The target is the PTS system mannose/fructose/sorbose family transporter subunit IIB from Lacticaseibacillus paracasei.

Target sequence: MDIKNVRVDSRGIHGQVATTWIPLFDINRIIVIDDDSVKDTTQKMALKLARPEGTKLSILSADKAYIRLTDPLAYSGERTLILFQKISTVKSLAEKGYHFNEITLGNIPNREGTKKIEKTINLTSDEITIVNGLIASGTTIIYQMVPKDRPVILEEIK

Starting nanobody, numbered sequentially along the chain: QVKLEESGGGLVQAGRSLRLSCAASEHLSSLFLIGWFRQAPGKERESVAVILPSRNRISYADSVKGRFTISRDNAKKTLYLQMNSLKPEDTAVYYCAALEEDGYNYFSWGQGTQVTVSS

In silico complex, binder last:
Amino acid sequence: MDIKNVRVDSRGIHGQVATTWIPLFDINRIIVIDDDSVKDTTQKMALKLARPEGTKLSILSADKAYIRLTDPLAYSGERTLILFQKISTVKSLAEKGYHFNEITLGNIPNREGTKKIEKTINLTSDEITIVNGLIASGTTIIYQMVPKDRPVILEEIK
Amino acid sequence: QVKLEESGGGLVQAGRSLRLSCAASEHLSSLFLIGWFRQAPGKERESVAVILPSRNRISYADSVKGRFTISRDNAKKTLYLQMNSLKPEDTAVYYCAALEEDGYNYFSWGQGTQVTVSS
């Protein structure tokens, strides 16, 4: 596969992901990596209904995503957007030994116990630990909600 | 986050009709998806009928096509499900659920209303 973009965006496919990021990279396959969505027929239906015409959709657990990401023949010739809905799922892949060079944070909602890190990024203390661990291991973490925004490279969050 | 409240459930004889209502705290046009879902005892929750308001698109489960009609009153912020020719197999807790158009990919769920169809 040709990985064009890797995002954590709790909005899923609908909204700005579908209208800006997918056309920007000429994406023809969206890979949603989310353990809960694999088990939840309602969540799968929502993702399928949000899929842009002309794109293919894969909804994978972290385990299955690891198998696909480490298979050099998987999604051969396809331009892929990898979408995580939660930071914790990125940690799951890192624990299996798969590391991305770059991950973009787009939108992570305010929730109980979160700290605002950027305009649209709200993280719990556990999520901050995950992001800092990824940075320390060499992953570039970028904040960018839409393509028009200047990307912000995140440093260790204190 | 949108709040949803169902009403109109009850006990009805097979072959009769029932109309469910769902009051929303937001304008329905601001939602990516709003619809009716159901869960029968011992079964997984399934979609019954959904509307994608911004796409003017309605989708029904095969098991209810021709019998159930989803509709909305935008002025009243209310979603309806008209259930005709009810069968015992339609017995379930019926839920209203929604995703916001510009919000997060988190479903908001109502509390549910019981529909029981007796033979």
């Amino acid at each position: 596969m040709d990985i064009k973009n890797v995002r954590v965006d709790s909005r899923g496919i609908h909204g700005q992901v579908a209208t800006t990021w997918i056309p920007l990279f000429d994406i023809n396959r969206i890979i949603v990596i989310d353990d809960d969505s694999v088990k939840d027929t309602t969540q799968k239906m929502a993702l399928k209904l949000a899929r842009p015409e002309g794109t293919k959709l894969s909804i994978l657990s972290a385990d299955k995503a690891y198998i696909r990401l480490t298979d050099p023949l998987a999604y051969s010739g396809e331009r892929t957007l990898i979408l995580f809905q939660k930071i914790s799922t990125v940690k799951s892949l890192a624990e299996k030994g798969y590391h991305f060079n770059e991950i973009t944070l787009g939108n992570i909602p305010n929730r109980e116990g979160t700290k605002k890190i950027e305009k649209t990024i709200n993280l719990t203390s556990d999520e901050i630990t995950i992001v800092n661990g990824l940075i320390a291991s060499g992953t570039t973490i970028i904040y960018q909600m839409v393509p028009k925004d200047r990307p912000v490279i995140l440093e260790e969050i204190k | 986050q949108v709040k949803l409240e169902e009403s109109g459930g009850g006990l009805v004889q097979a072959g009769r009709s029932l109309r469910l209502s769902c009051a929303a705290s937001e304008h329905l046009s601001s939602l990516f998806l709003i619809g009716w879902f159901r869960q029968a005892p011992g079964k997984e929750r399934e979609s019954v009928a959904v509307i994608l308001p911004s796409r003017n698109r309605i989708s029904y489960a095969d098991s209810v096509k021709g019998r159930f009609t989803i509709s909305r009153d935008n002025a009243k912020k209310t979603l309806y499900l008209q259930m005709n020719s009810l069968k015992p197999e339609d017995t379930a807790v019926y839920y209203c659920a929604a995703l916001e158009e510009d919000g997060y990919n988190y479903f908001s769920w109502g509390q549910g209303t019981q529909v029981t169809v007796s033979s």

All structures here, and every gain or loss in binding, are computed rather than measured.

The first mutant changes Tyr104 to Arg and Phe107 to Asn, both in the binder's CDR3. Tyr104 rests against target loop residues Ser10 and Pro109, and Phe107 against Thr42, Gln43 and Ala46 on a target helix. Adding these substitutions is predicted to make binding far weaker. No reliable pose emerges. Trading aromatic rings for polar side chains probably removes useful packing, though neither substitution can be blamed alone.

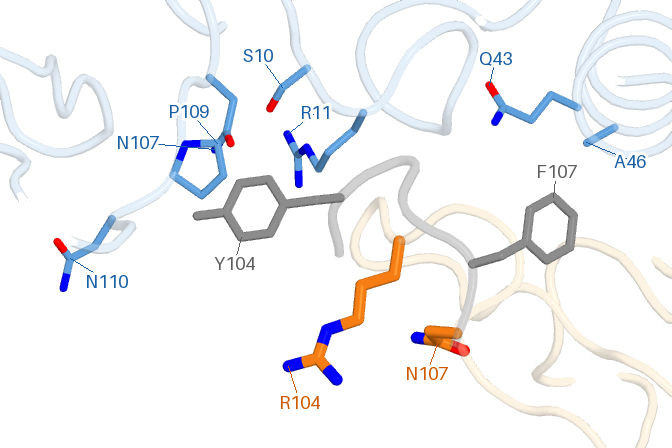
Binder Tyr104 to Arg and Phe107 to Asn, with old side chains in gray, new ones in orange, and target residues including Ser10, Gln43, Ala46 and Pro109 in blue. Dashes in these pictures mark polar contacts in a single prediction; only those that persist from model to model count as bonds in the text.

Again from the starting design, CDR3 residue Leu99, which only grazes target Ala46, goes to Pro. This leaves the binder's modelled hold on the target much looser. The binder cannot be placed with confidence. With so little direct contact to lose, the likely cause is proline's restricted backbone and missing amide hydrogen distorting the base of the loop.

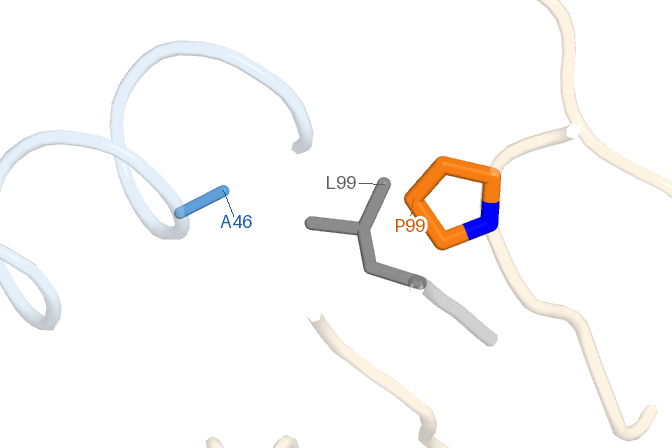
Binder Leu99 to Pro beside target Ala46.

The next mutant changes only binder Phe107 to Trp, enlarging the ring that lies on target Thr42, Gln43 and Ala46. It is predicted to be a worse binder than the starting design. Its position on the target is uncertain, but the larger indole may fit this patch of helix less well than a phenyl ring.

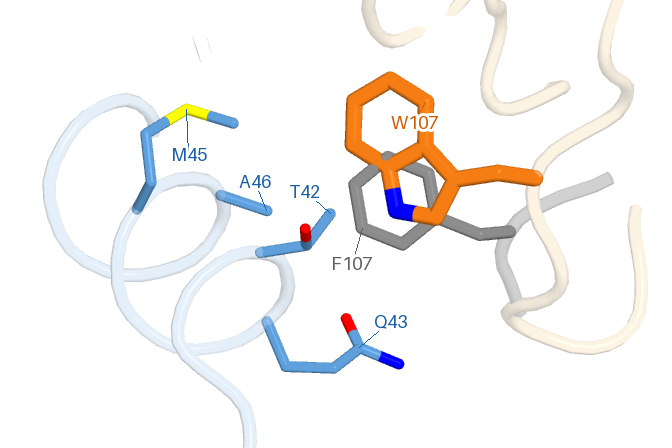
Binder Phe107 to Trp with target Thr42, Gln43, Met45 and Ala46.

Gly103 to Ser and Tyr106 to Gln come together in CDR3. Gly103 brushes target Arg11, while Tyr106 has no lasting contact with the target. Adding the pair is expected to leave binding about the same, and the starting design is kept. Neither new residue holds a contact, and the pose shifts. Binder Leu33, Phe37 and Ser47 settle against target Leu49 as binder Leu52 leaves it. Phe37 also loses target Thr42, and binder Asn105 loses its backbone hydrogen bond to target Ser10. The gains and losses may roughly cancel.

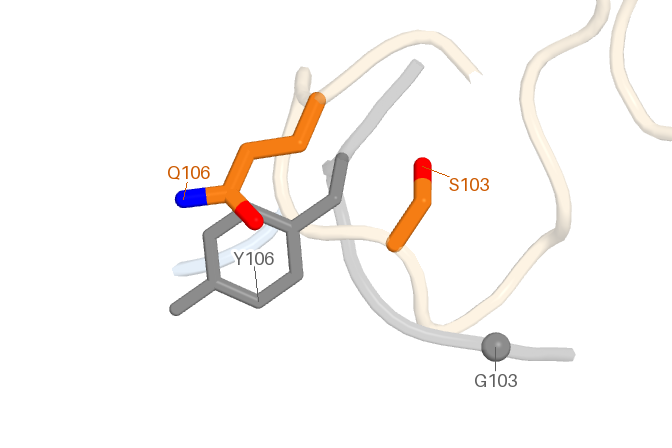
Binder Gly103 to Ser and Tyr106 to Gln, with the old binder laid onto the new pose and no target residue near enough to draw.

In CDR2, Val50 goes to Tyr, at a position in light contact with target Met45 and Leu49. The substitution leaves the predicted hold looser than that of the starting design. No trustworthy complex results. A long aromatic side chain may crowd the place where the target helix meets the binder.

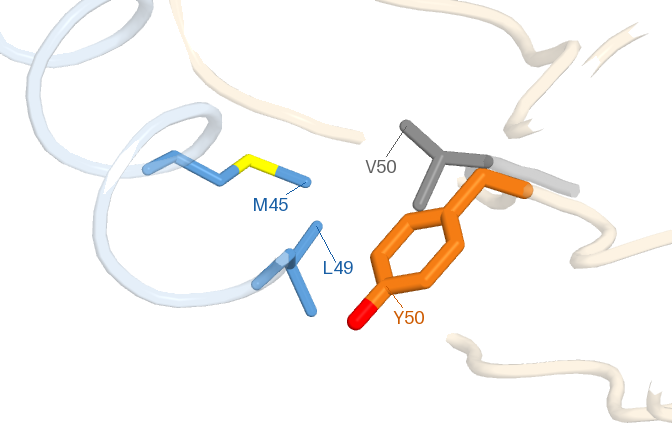
Binder Val50 to Tyr near target Met45 and Leu49.

The next mutant pairs Arg57 to Glu in CDR2 with Glu101 to Leu in CDR3. Arg57 just reaches target Leu49, and Glu101 just reaches target His14. This variant is predicted to be a better binder than the starting design, so both substitutions are carried forward in the best design so far. Glu57 makes no steady contact, and Leu101 only skims target Arg11 and His14. Elsewhere, binder Asp102 gains a salt bridge to Arg11 and binder Phe32 meets Leu49, while binder Asn105 stops packing against Arg11. Removing the charge next to Asp102 may help the loop present it to the arginine, but the effects of the two substitutions cannot be separated.

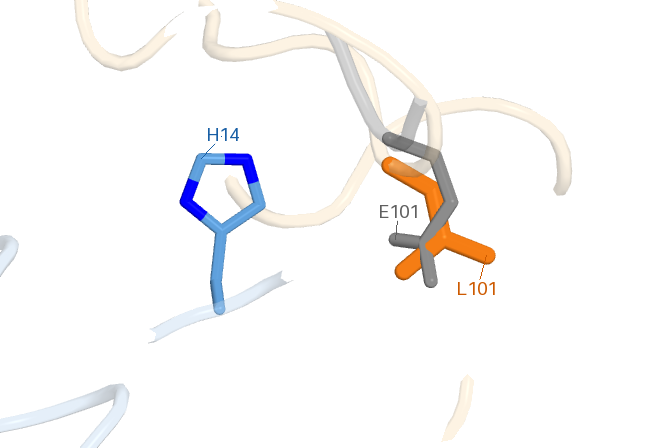
Binder Glu101 to Leu beside target His14.

On this background, binder Gly103 goes to Ser and Tyr104 to Phe. Gly103 lightly touches target Arg11 and His14, and Tyr104 lies against target Ser10, Arg11, Asn107 and Pro109. Adding the two should, by prediction, make binding far weaker. Ser103 grazes Arg11, and Phe104 keeps only Pro109. The Asp102 salt bridge disappears, along with a hydrogen bond from the backbone of binder Glu100 to His14. Either the added side chain at 103 or the missing hydroxyl at 104 could be rearranging the loop.

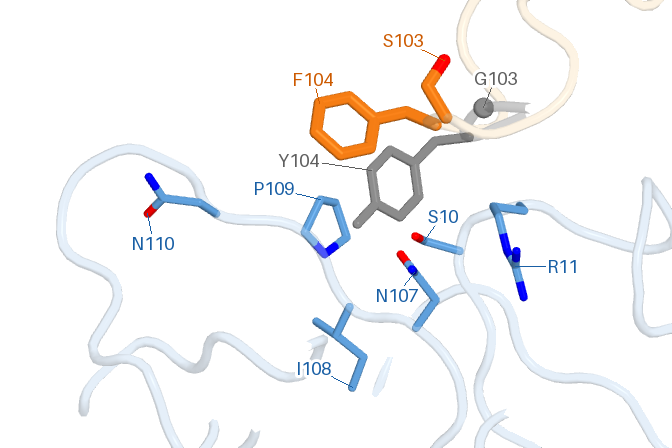
Binder Gly103 to Ser and Tyr104 to Phe among target residues including Ser10, Arg11, Asn107 and Pro109.

In CDR1, Leu33 goes to Trp, replacing a side chain at the edge of contact with target Met45 and Leu49. The computed hold is much looser than in the best design so far. The binder finds no well-defined placement. As at binder position 50, there may be too little room for a large ring facing this helix.

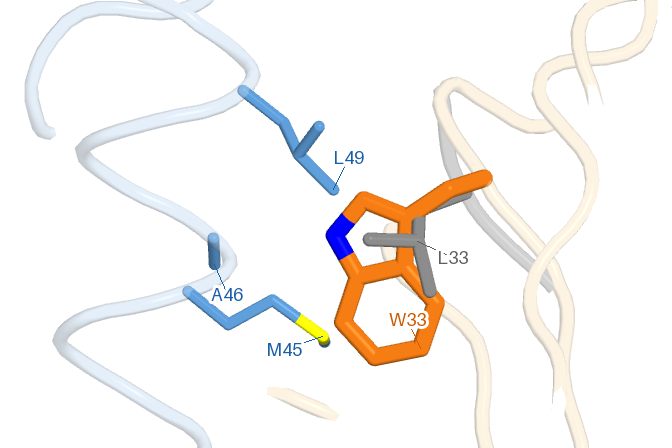
Binder Leu33 to Trp, laid onto the earlier design's pose, with target Met45, Ala46 and Leu49.

Binder Gly103, lightly touching target Arg11 and His14, now goes to Asp. The mutant is predicted to be a far worse binder than the best design so far. It yields no dependable pose. An acid near Arg11 might look attractive, but any charge benefit is apparently outweighed, perhaps by the cost of fitting a carboxylate into a tight bend.

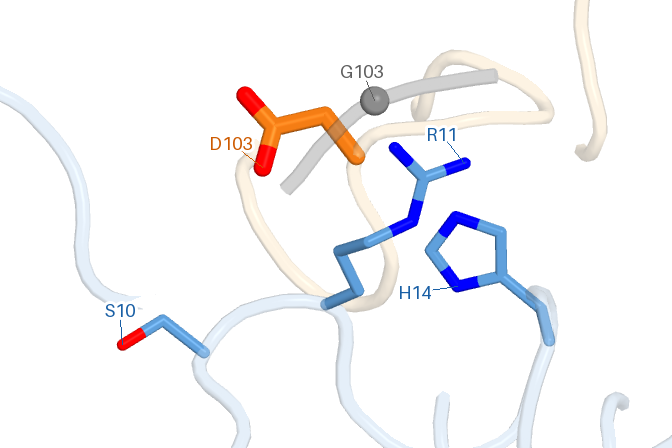
Binder Gly103 to Asp, laid onto the earlier design's pose, with target Ser10, Arg11 and His14.

Next, binder Tyr104 goes to Lys, removing the ring that covers target Ser10, Arg11, Asn107 and Pro109. Adding this substitution is expected to weaken binding greatly. Lys104 retains only Pro109. Binder Ser47 gains contact with target Met45 and binder Asn105 with Arg11, and binder Tyr106 forms a hydrogen bond to target Asp34. These mixed changes do not explain so large a drop, though a positive charge near Arg11 may be unfavorable.

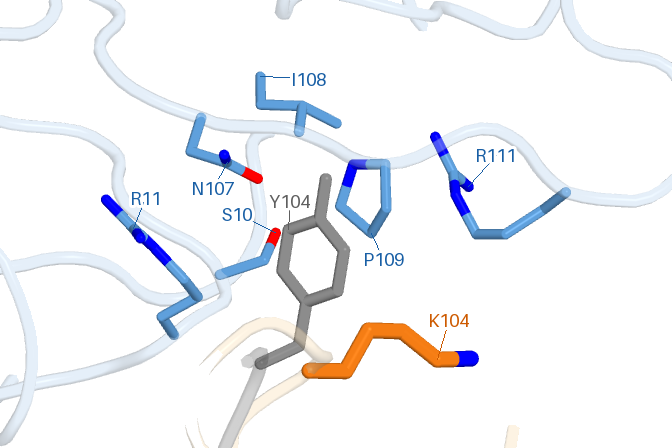
Binder Tyr104 to Lys with target residues including Ser10, Arg11, Pro109 and Arg111.

Another CDR3 mutant combines Leu99 to Pro with Gly103 to Arg. The old residues make only glancing contacts, Leu99 with target Ala46 and Gly103 with target Arg11 and His14. The pair leaves the modelled hold far looser than in the best design so far. No convincing pose is found. Pro99 is already damaging alone in the starting design, so this says little about Arg103 itself.

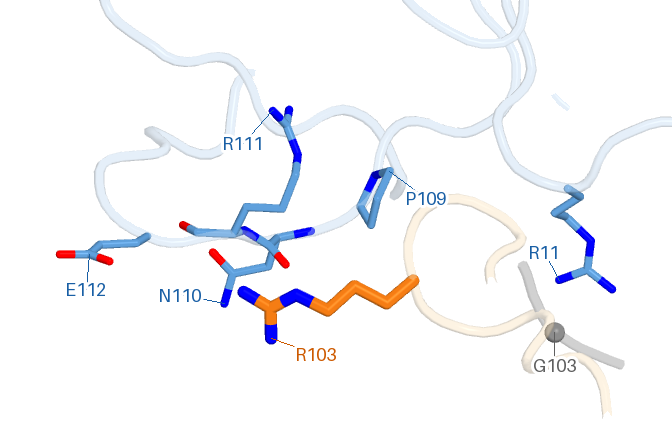
Binder Gly103 to Arg, laid onto the earlier design's pose, with target residues including Arg11, Pro109 and Arg111.

Binder Tyr104, still against target Ser10, Arg11, Asn107 and Pro109, now goes to Ile. This variant is predicted to be a better binder and becomes the best design so far, with Ile104 joining Glu57 and Leu101. Ile104 rests on Pro109 alone. Binder Asn105 gains packing against target Arg11 and Gln85, and binder Tyr106 hydrogen-bonds to target Asp34, while binder Phe32 loses target Leu49. A compact hydrophobic side chain may suit the proline ring while letting its neighbors settle closer. Lysine produces much the same contacts with the opposite outcome, so the difference probably lies in charge or shape.

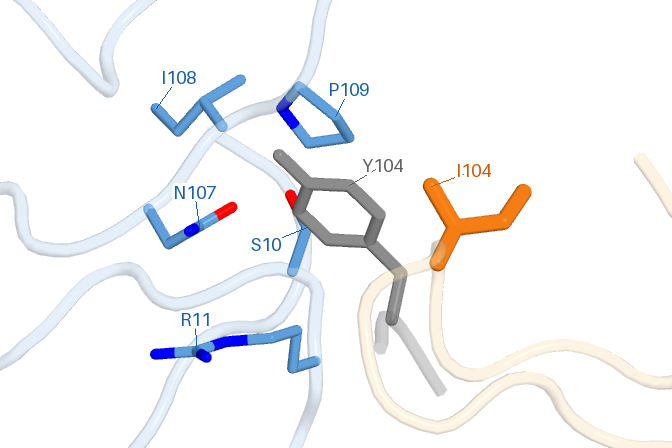
Binder Tyr104 to Ile with target Ser10, Arg11, Asn107, Ile108 and Pro109.

From this design, binder Asp102, the salt-bridge partner of target Arg11, goes to Ser. Adding the substitution is predicted to make binding much weaker. Ser102 scarcely reaches Arg11, and the backbones of binder Glu100 and Leu101 lose their hydrogen bonds to target His14. Binder Tyr106 shifts its packing from target Asp34 to Gln43. The charge pair seems both to attract the target and to hold the adjoining backbone in position.

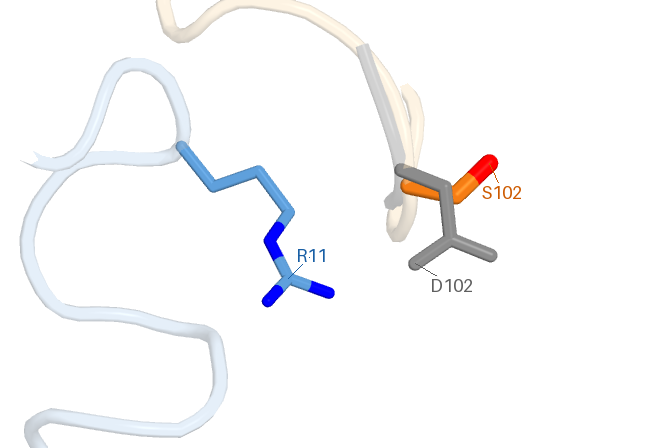
Binder Asp102 to Ser beside target Arg11.

Binder Gly103 to Asp is tried again, now beside Ile104, where the glycine brushes target Ser10 and Arg11. It leaves the predicted hold far looser than in the best design so far. The pose is again unresolved, suggesting that a smaller neighbor does not make room for aspartate.

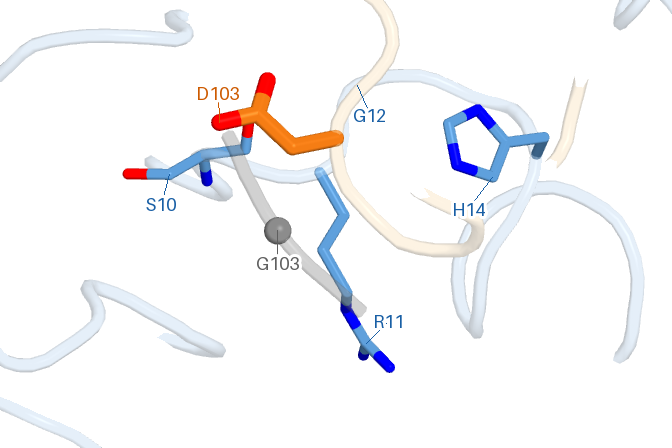
Binder Gly103 to Asp, laid onto the earlier design's pose, with target Ser10, Arg11, Gly12 and His14.

Binder Tyr106 goes to Gln on its own. The tyrosine now hydrogen-bonds to target Asp34 and lies against both Asp34 and Lys86. The mutant is computed to be a much worse binder than the best design so far. Gln106 merely grazes target Gln43, and binder Phe107 loses its packing and backbone hydrogen bond with that residue, although binder Ser47 gains target Met45. Glutamine apparently cannot replace the ring's reach and surface. The same substitution is tolerated alongside Ser103 in the starting design, probably because Tyr106 has no steady contact to lose there.

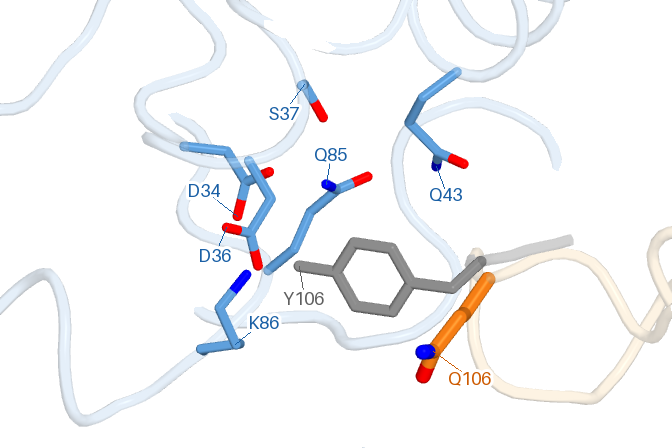
Binder Tyr106 to Gln with target residues including Asp34, Gln43 and Lys86.

Binder Gly103, in slight contact with target Ser10 and Arg11, goes to Asn. Adding this substitution is expected to make binding far weaker than in the best design so far. Asn103 presses against Ser10, and binder Ile104 moves from target Pro109 to Gly12. The Asp102 salt bridge and the hydrogen bond from binder Glu100 to target His14 are both lost. Since a neutral amide fares badly too, the trouble with aspartate here is probably more than charge: a side chain of this size seems to displace the loop.

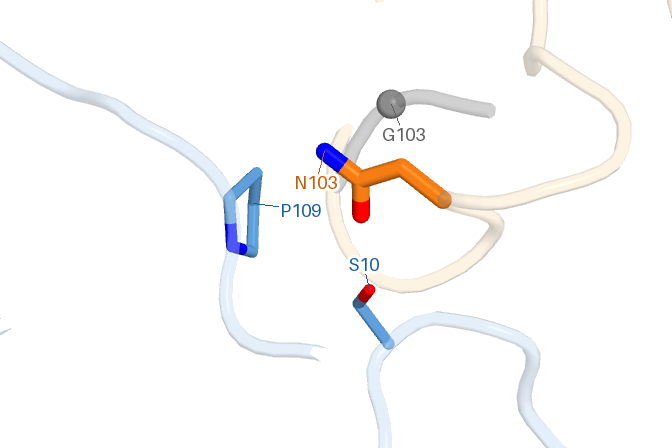
Binder Gly103 to Asn with target Ser10 and Pro109.

The best design overall carries Arg57 to Glu, Glu101 to Leu and Tyr104 to Ile. It is predicted to bind far better than the starting nanobody, and its interface is modelled with confidence.

Final sequence: QVKLEESGGGLVQAGRSLRLSCAASEHLSSLFLIGWFRQAPGKERESVAVILPSRNEISYADSVKGRFTISRDNAKKTLYLQMNSLKPEDTAVYYCAALELDGINYFSWGQGTQVTVSS

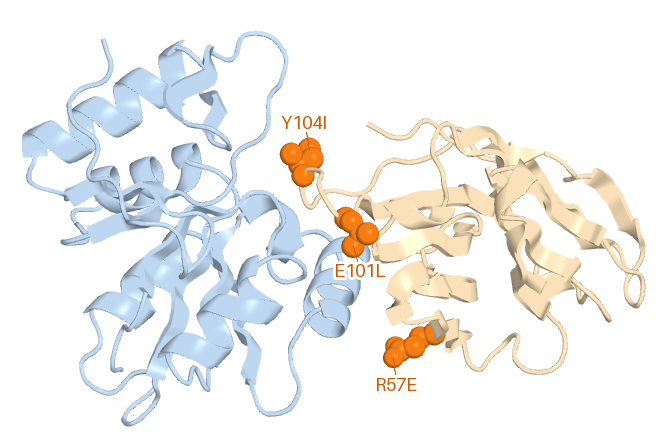
The whole final complex, with the target in pale blue, the binder in pale orange, and binder Glu57, Leu101 and Ile104 as orange spheres.

The predictions favor a binder whose CDR3 fits closely along the target loop from Ser10 to His14. They favor an acid at binder position 102 to pair with target Arg11, glycine at 103, and a compact hydrophobic residue such as isoleucine at 104 against target Pro109. In this arrangement the backbones of binder residues 100 and 101 hydrogen-bond to His14, binder Asn105 bonds to target Ser10, Gln43 and Gln85, and a tyrosine at 106 reaches target Asp34 and Lys86. Binder Glu57 and Leu101 are favored as a pair, with their separate worth unknown.

The other part of the interface lies along the target helix from Thr42 to Ala50, where phenylalanine is preferred to tryptophan at binder position 107. Binder Phe32, Phe37, Leu52 and Trp109 add hydrophobic packing, and Arg55 hydrogen-bonds to the backbone of target Leu49, although these residues, like Asn105, are never varied. On the binder, the predictions argue against large aromatics at 33 and 50, proline at 99, aspartate or asparagine at 103, lysine at 104, and giving up Asp102 or Tyr106 once they engage the target. Several of these positions hardly touch the target, so light contact is no assurance that a residue is free to change.